User: The site on this 2'-5' RNA ligase family protein from Mycobacteriales mixes charged arginines, nonpolar side chains and exposed backbone. How can a helical minibinder satisfy all three?

Target: MVQSVELLLDEHAEAEVRRQWAVLAAAGIASPRGPGHRPHVTVAVAREIWPRIDRALTGLDFRPLPIRLGGLLVFGARRPILVRSVVVTADLLDLQRRVHAMVEPCPGVPATMRPGAWTPHVTLARRVPPERLGPAITAVAADHDFPAVVVGIRRWDGEARQERVVVGGR

Starting binder: GLSLMEEANQMQDEGYDWYEKNFASADDAKDAIADLVEEESGLDVDDLTDDEVEDWATFYWLKNNGMEVAEIHYRLFDL

Co-folded model of the target and the binder:
């Protein structure tokens, strides 16, 4: 079981990501699913994130953060994951760095969550067969990025299968 | 030499290879992974799809070969 800190999107951007999930599903390409599943940007992961980190997160001077969802990325080759990138800005990197600094002492933080190694993204589909990557990309491709606003920060507890919005809304 | 990130990518591919070489079917892998699946997800291995069994068998191999559990969750399931 793992725990995570995740950025939540405004209602319009969330609806657009869900539309892209639906387009992929209609094409027979597996999308993220399960109870409480929502579009999000993961900024920290650990085996366990201590409850006192929740209090530290409320101390962030959080304001709604404009972002843009950008081009598509593919993680892996054998069991590809198709994601929508988040356009990298100084403010986004600063937010992730500050959250990571709070979580870093917790057990089992993956190397890819370190500042400088983190690739901001929203997941569109997992286990895309390599022969289906072209059609999948074409189905959800956009010529340009589209706007979103980070409106809140949630904790996800994989063991309890529960979310808790700790800063901002949604 | 390979970076730590490149070594982890190579290990993940080796885990998929291990699954494909060591089990004739998803059903054959279930006994090996049942305890891990319950521990890490709370699920019954008999409720998994064949694709999920492959993922959990790869997880099993990666953990036994020294990859941190949280990194395996991130790589296979993309939190």
């Amino acid at each position: 079981m793992v725990q995570s800190v995740e950025l939540l999107l405004d209602e319009h951007a969330e609806a657009e990501v869900r539309r892209q999930w639906a387009v992929l599903a209609a094409a027979g390409i597996a999308s993220p699913r399960g109870p409480g599943h929502r579009p999000h940007v993961t900024v920290a992961v650990a085996r366990e994130i201590w409850p006192r980190i929740d209090r530290a997160l409320t101390g962030l001077d959080f304001r709604p953060l404009p972002i843009r969802l950008g081009g598509l990325l593919v993680f892996g080759a054998r069991r590809p994951i198709l994601v929508r990138s988040v356009v990298v800005t100084a403010d986004l990197l600063d937010l992730q760095r500050r959250v990571h600094a709070m979580v870093e002492p917790c057990p089992g933080v993956p190397a890819t969550m370190r500042p400088g190694a983190w690739t901001p993204h929203v997941t569109l589909a997992r286990r895309v067969p390599p022969e289906r990557l072209g059609p999948a990309i074409t189905a959800v491709a956009a010529d340009h990025d589209f706007p979103a606003v980070v409106v809140g920060i949630r904790r996800w507890d994989g063991e309890a299968r529960q979310e808790r919005v700790v800063v901002g809304g949604r | 030499g390979l970076s730590l990130m490149e070594e982890a990518n190579q290990m993940q591919d080796e885990g998929y290879d291990w699954y494909e070489k060591n089990f004739a079917s998803a059903d054959d892998a279930k006994d090996a992974i049942a305890d891990l699946v319950e521990e890490e997800s709370g699920l019954d291995v008999d409720d998994l799809t064949d694709d999920e069994v492959e993922d959990w068998a790869t997880f099993y191999w990666l953990k036994n070969n020294g990859m941190e559990v949280a990194e395996i969750h991130y790589r296979l399931f993309d939190l």

Expert: Initially, binder helix 1 faces target R78 and R79, helix 2 meets R47, helix 3 meets R79 and R127, and helix 4 lies across V2, P110 and H121. All structures and outcomes here are model predictions, so experiments might disagree. The best binder so far serves as the template for each mutant.

User: Does L79I give the target a stronger partner than the template?

Expert: No, a predicted equivalent, so leucine stays. Either side chain at the binder's tip rests against target V2 and V45, though a backbone hydrogen bond to H40 disappears.

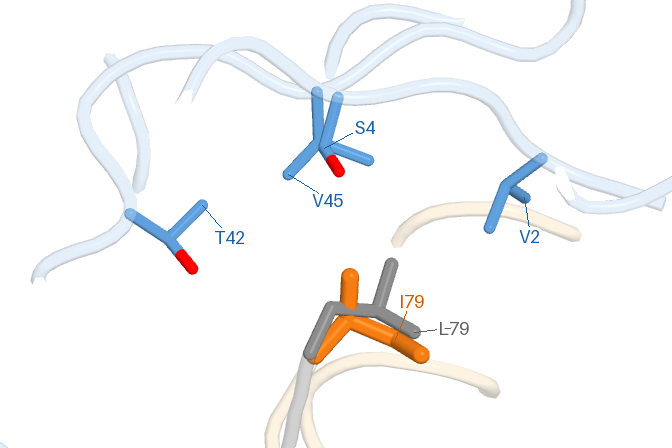
L79I near target V2, T42 and V45, with the old side chain gray, the new one orange and target residues blue. Throughout, dashed lines are the polar contacts of just the one model drawn; the text counts only contacts that most of the models share.

User: If we make N9S, do we lose affinity?

Expert: No, predicted affinity rises greatly, and this becomes the template. Asparagine has no lasting contact, and serine only grazes target F75 and G76, but the binder repositions: its L4, M5 and D13 gain contacts with target A111, F75 and G76, respectively. The smaller residue may let helix 1 settle closer.

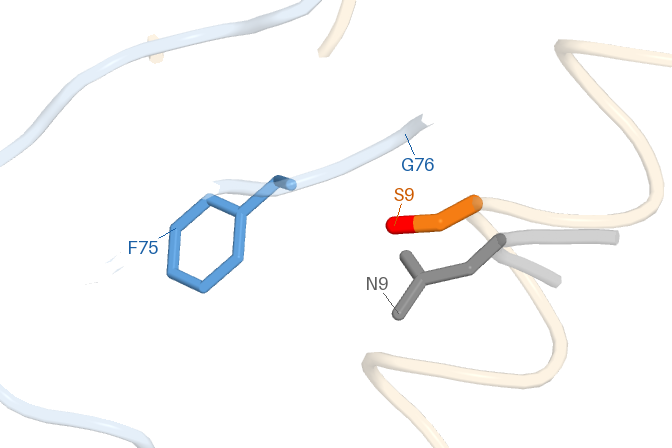
N9S near target F75 and G76, with the old binder overlaid on the new pose.

User: Verdict on T58V+D78M?

Expert: Beneficial in the model, and both are carried forward. Position 58, in helix 3, makes no stable target contact. In helix 4, aspartate only brushes the target, whereas methionine nestles against V2 and W156. That nonpolar fit plausibly helps, though neither substitution is tested alone.

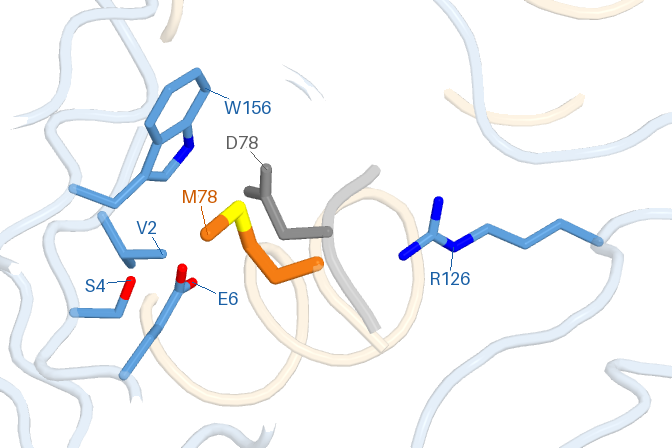
D78M near target V2, R126 and W156.

User: Does L4K+D13E make a stronger partner?

Expert: No, a weaker one is predicted. In helix 1, lysine gives up leucine's contact with target A111, while glutamate keeps aspartate's hydrogen bonds to the A77 and R78 backbone. Lost nonpolar packing is a possible cause, but the longer acid could also matter.

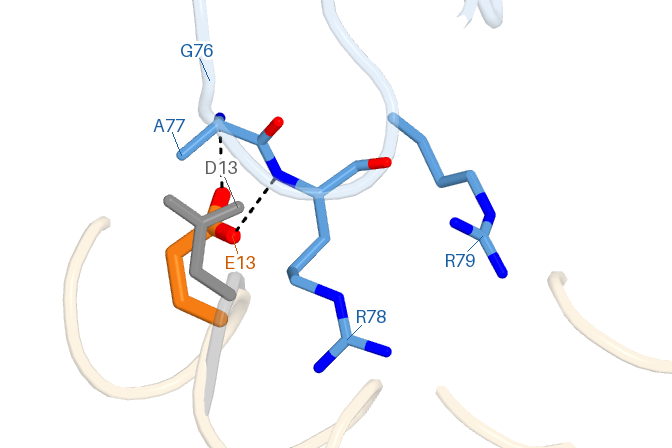
D13E beside target G76, A77, R78 and R79.

User: Would H73Y cost us affinity?

Expert: Yes, predicted affinity falls. Both rings lie against target M1 and V2, but only histidine hydrogen-bonds to the M1 backbone. Tyrosine's hydroxyl may be poorly placed to substitute.

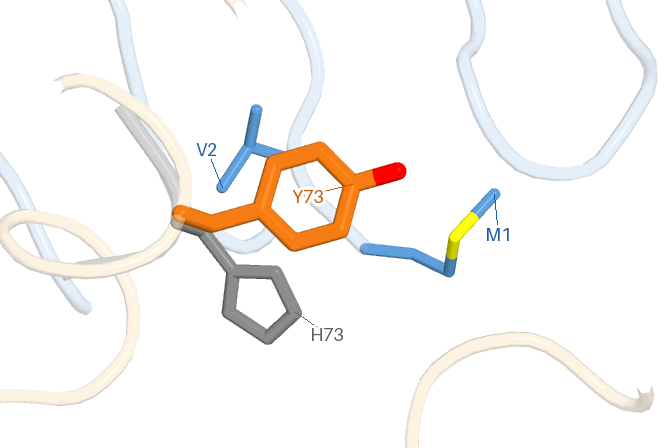
H73Y beside target M1 and V2.

User: Verdict on Y16L+D55N?

Expert: Detrimental, as modelled. Leucine still touches target R78 and R79, though without an aromatic face to offer them. Asparagine reduces a salt bridge with target R127 to a hydrogen bond. Either could contribute.

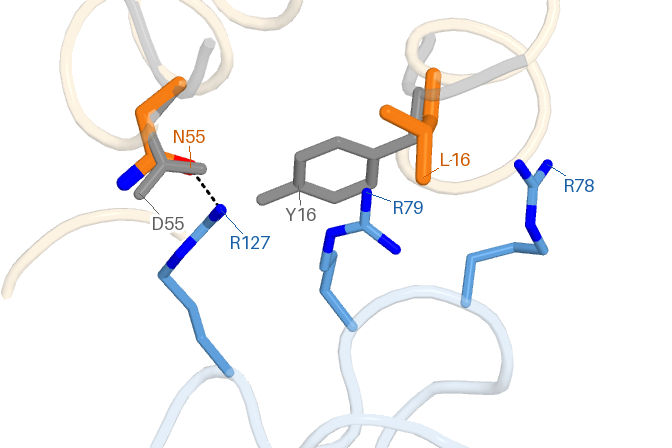
Y16L and D55N with target R78, R79 and R127.

User: Is D55Y a stronger partner than the template?

Expert: No, it is predicted to be weaker. Tyrosine leans on target R127 but cannot form aspartate's salt bridge. Together with the asparagine result, this suggests that the negative charge matters.

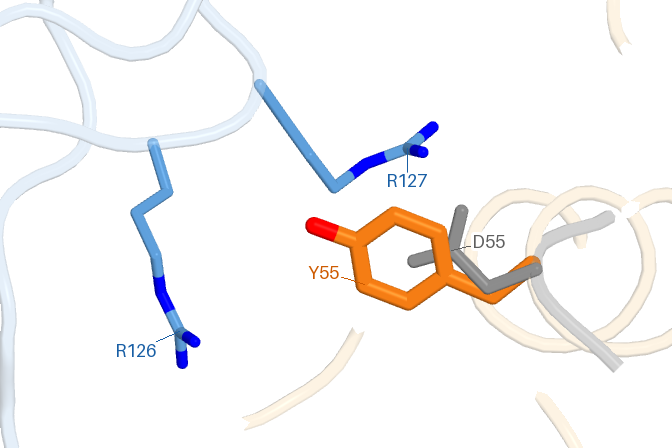
D55Y near target R126 and R127.

User: If we make M5K, does affinity drop?

Expert: Yes, in the prediction. Methionine packs against target F75, while lysine instead hydrogen-bonds to T119 and the A117 backbone. Those bonds, made in competition with water, apparently do not repay the lost nonpolar contact.

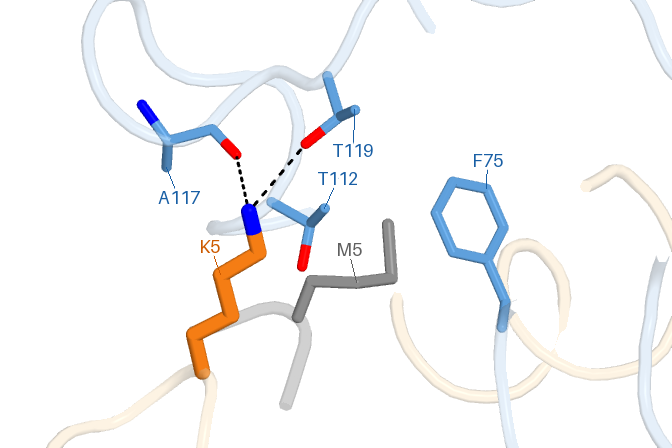
M5K among target F75, T112, A117 and T119.

User: Your verdict on E54Y+L79E?

Expert: Strongly detrimental by prediction. Tyrosine touches target R79 but forfeits glutamate's salt bridges to R79 and R127. Binder L79, which now sits against target F75 and I81, becomes an acid that loses I81 while keeping its backbone bonds. Charge probably suits that nonpolar patch poorly, though the effects are inseparable.

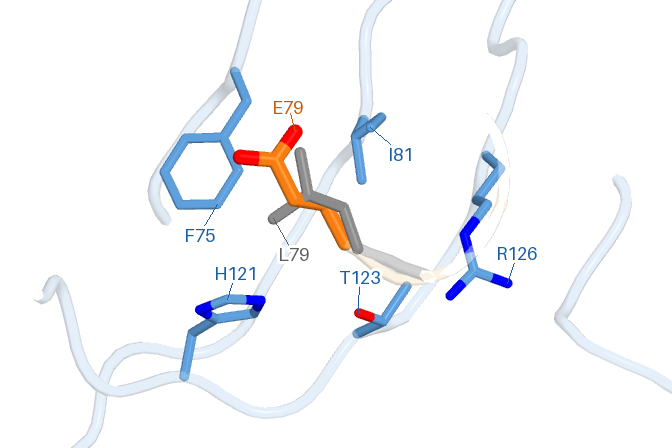
L79E near target F75, I81, T123 and R126.

User: Does E54Y+E71F give a stronger partner?

Expert: No, a far weaker one is expected. Position 54 again loses its salt bridges. In helix 4, phenylalanine preserves contact with target P110 and T112 but cannot replace glutamate's hydrogen bonds to A111 and T112. With E54Y present, its own cost is unknown.

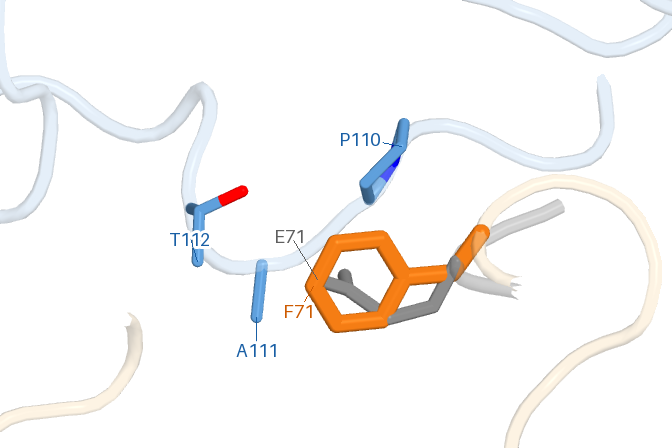
E71F beside target P110, A111 and T112.

User: Do we lose affinity with D13W+E20Q?

Expert: Yes, the predicted loss is large. Tryptophan touches target A77 and R78 without aspartate's bonds to their backbone, and glutamine trades the R78 salt bridge for a hydrogen bond. Binder L4 and M5 also lose packing, suggesting that helix 1 is unsettled.

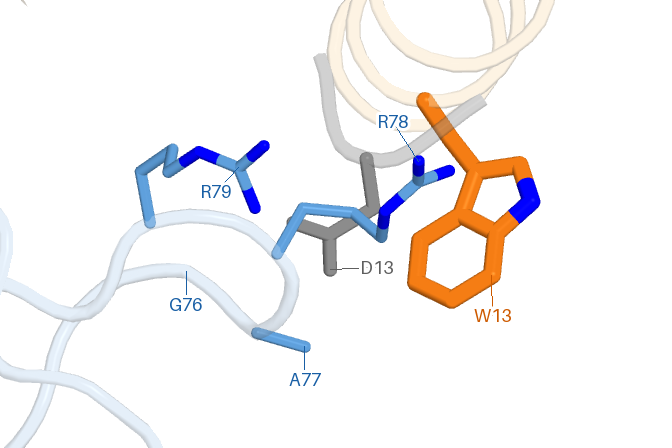
D13W beside target G76, A77, R78 and R79.

User: Verdict on E40T+D51Q?

Expert: Detrimental in the model. Threonine in helix 2 loses glutamate's salt bridge to target R47 and its backbone bond to M1. Glutamine in helix 3 still touches target R127, without the charge pairing. Either lost acid could be responsible.

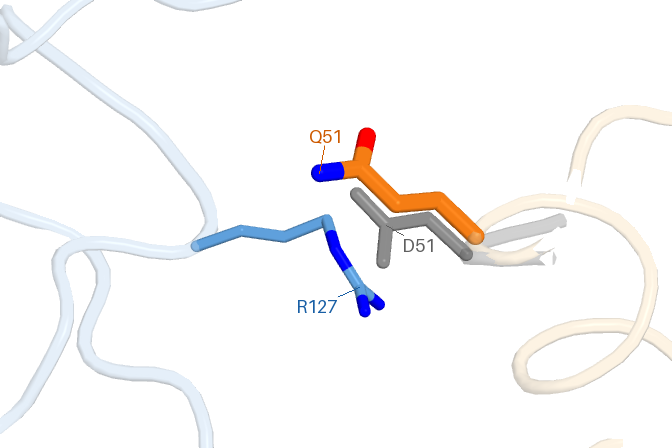
D51Q next to target R127.

User: Does Y74W offer the target a stronger partner?

Expert: No, a weaker one, as computed. Tryptophan keeps tyrosine's contacts with target V45, P110 and M113, adds T42 and H121, and hydrogen-bonds to T112. However, binder E71 loses contacts with T112, and L4 with A111, so the larger ring may displace useful neighbors.

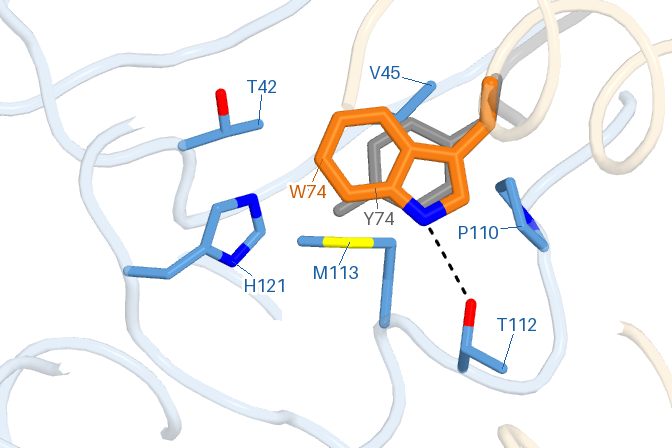
Y74W among target T42, V45, P110, T112, M113 and H121.

User: If we make F77N, is affinity lost?

Expert: Yes, predicted affinity falls sharply. Phenylalanine rests on target M1, whereas asparagine meets R33 and R126. Binder E71 also loses its bonds to the target backbone, so the ring may help seat helix 4.

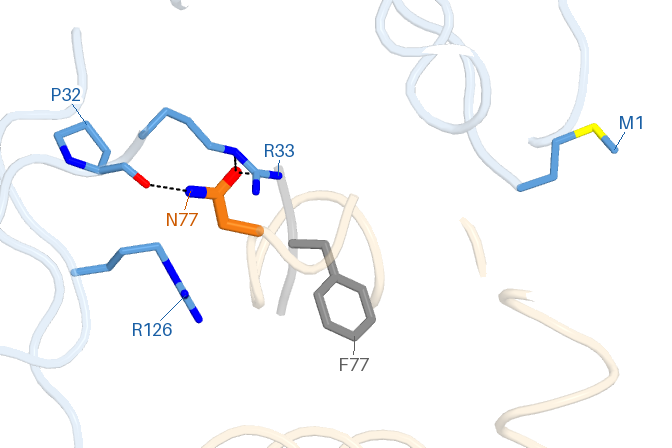
F77N with target M1, P32, R33 and R126.

User: Verdict on S41G+E68D?

Expert: Beneficial by prediction, and both enter the template. Serine in helix 2 only skims target E159, and glycine makes no lasting contact, nor does either acid at loop position 68. The contacts do not explain this gain.

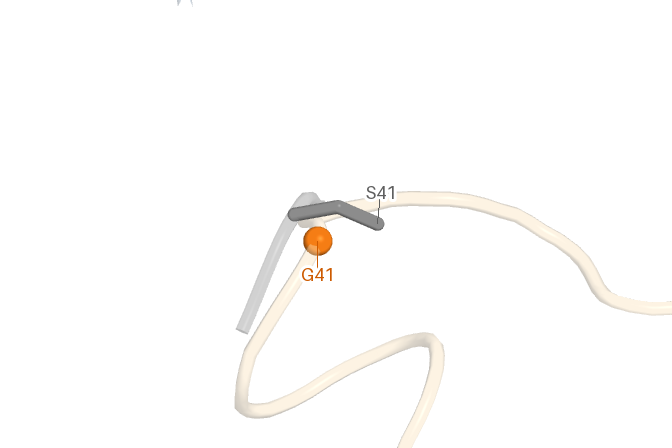
S41G, with no target residue close enough to draw.

User: Is E54R+H73W a stronger partner?

Expert: No, it is predicted to be much weaker. Arginine replaces the salt bridges with a positive charge beside target R79, where repulsion is likely. Tryptophan reaches target R47 but, like tyrosine, lacks histidine's bond to M1. Both may hurt.

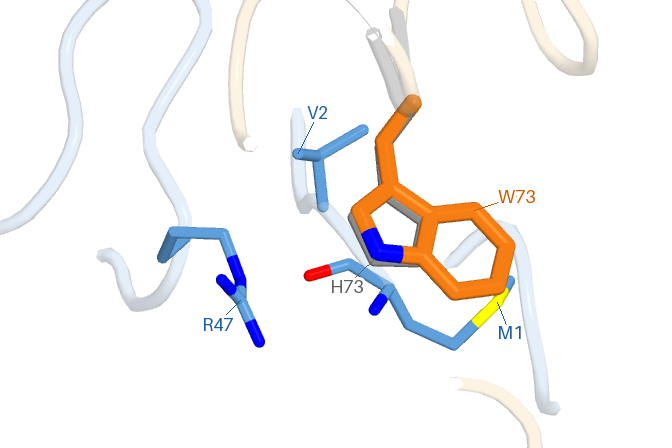
H73W near target M1, V2 and R47.

User: Do we lose affinity with D27E?

Expert: No, predicted affinity is kept, and the template stands. Neither acid at this helix 2 position engages the target.

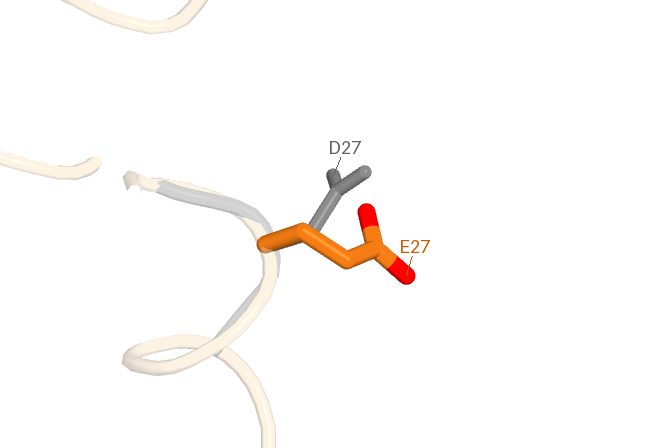
D27E, with no target residue near enough to show.

User: Verdict on W18F+D27E?

Expert: Neutral in the model, so neither is adopted. Neither ring at position 18 in helix 1 has a stable target contact, and position 27 remains uninvolved.

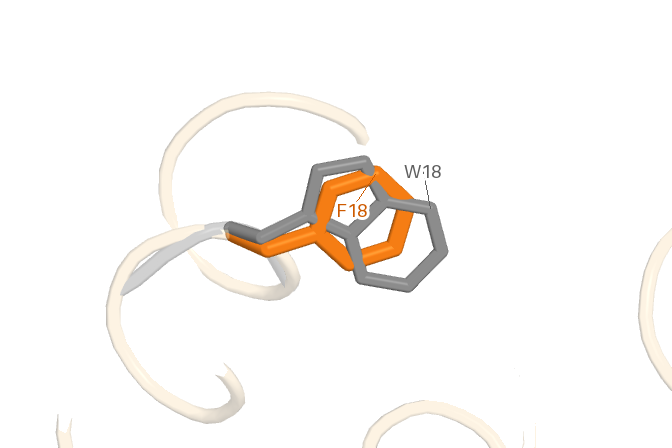
W18F, with no target residue within drawing range.

User: Which design is best overall?

Expert: The one carrying N9S+S41G+T58V+E68D+D78M, predicted to bind far better than the start, with a confidently modelled interface.

Final binder: GLSLMEEASQMQDEGYDWYEKNFASADDAKDAIADLVEEEGGLDVDDLTDDEVEDWAVFYWLKNNGMDVAEIHYRLFML

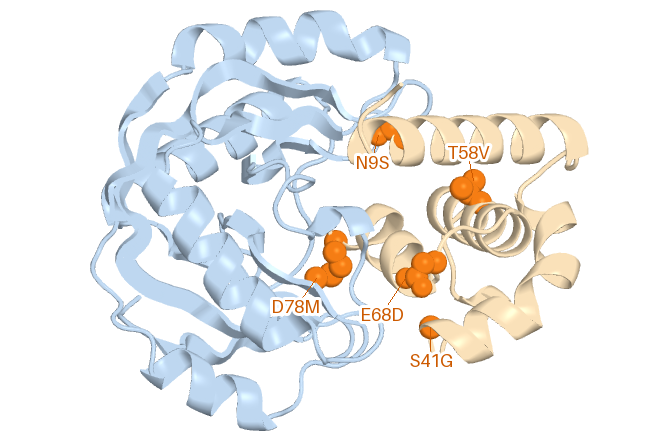
The final complex, with the target pale blue, the binder pale orange and side chains changed from the start as orange spheres.

User: What does this target want from a binder?

Expert: The predictions favor acids facing its arginines: binder D17 and E20 at R78, E40 at R47, E54 at R79 and R127, and D51 and D55 at R127. They also favor hydrogen-bonding side chains at binder D13, E71 and H73, facing the target's backbone.

Nonpolar packing comes from binder L4 on target A111, M5 on F75, M78 on V2 and W156, and L79 on F75 and I81. The predictions prefer a small serine at binder position 9, tyrosine at 74 and phenylalanine at 77, although that last ring has no steady contact in the final model.

They disfavor neutralizing or reversing the interface acids, putting charge on nonpolar patches, and enlarging the rings at 73 and 74. Preferences drawn only from paired substitutions remain less certain, and D17 is never varied.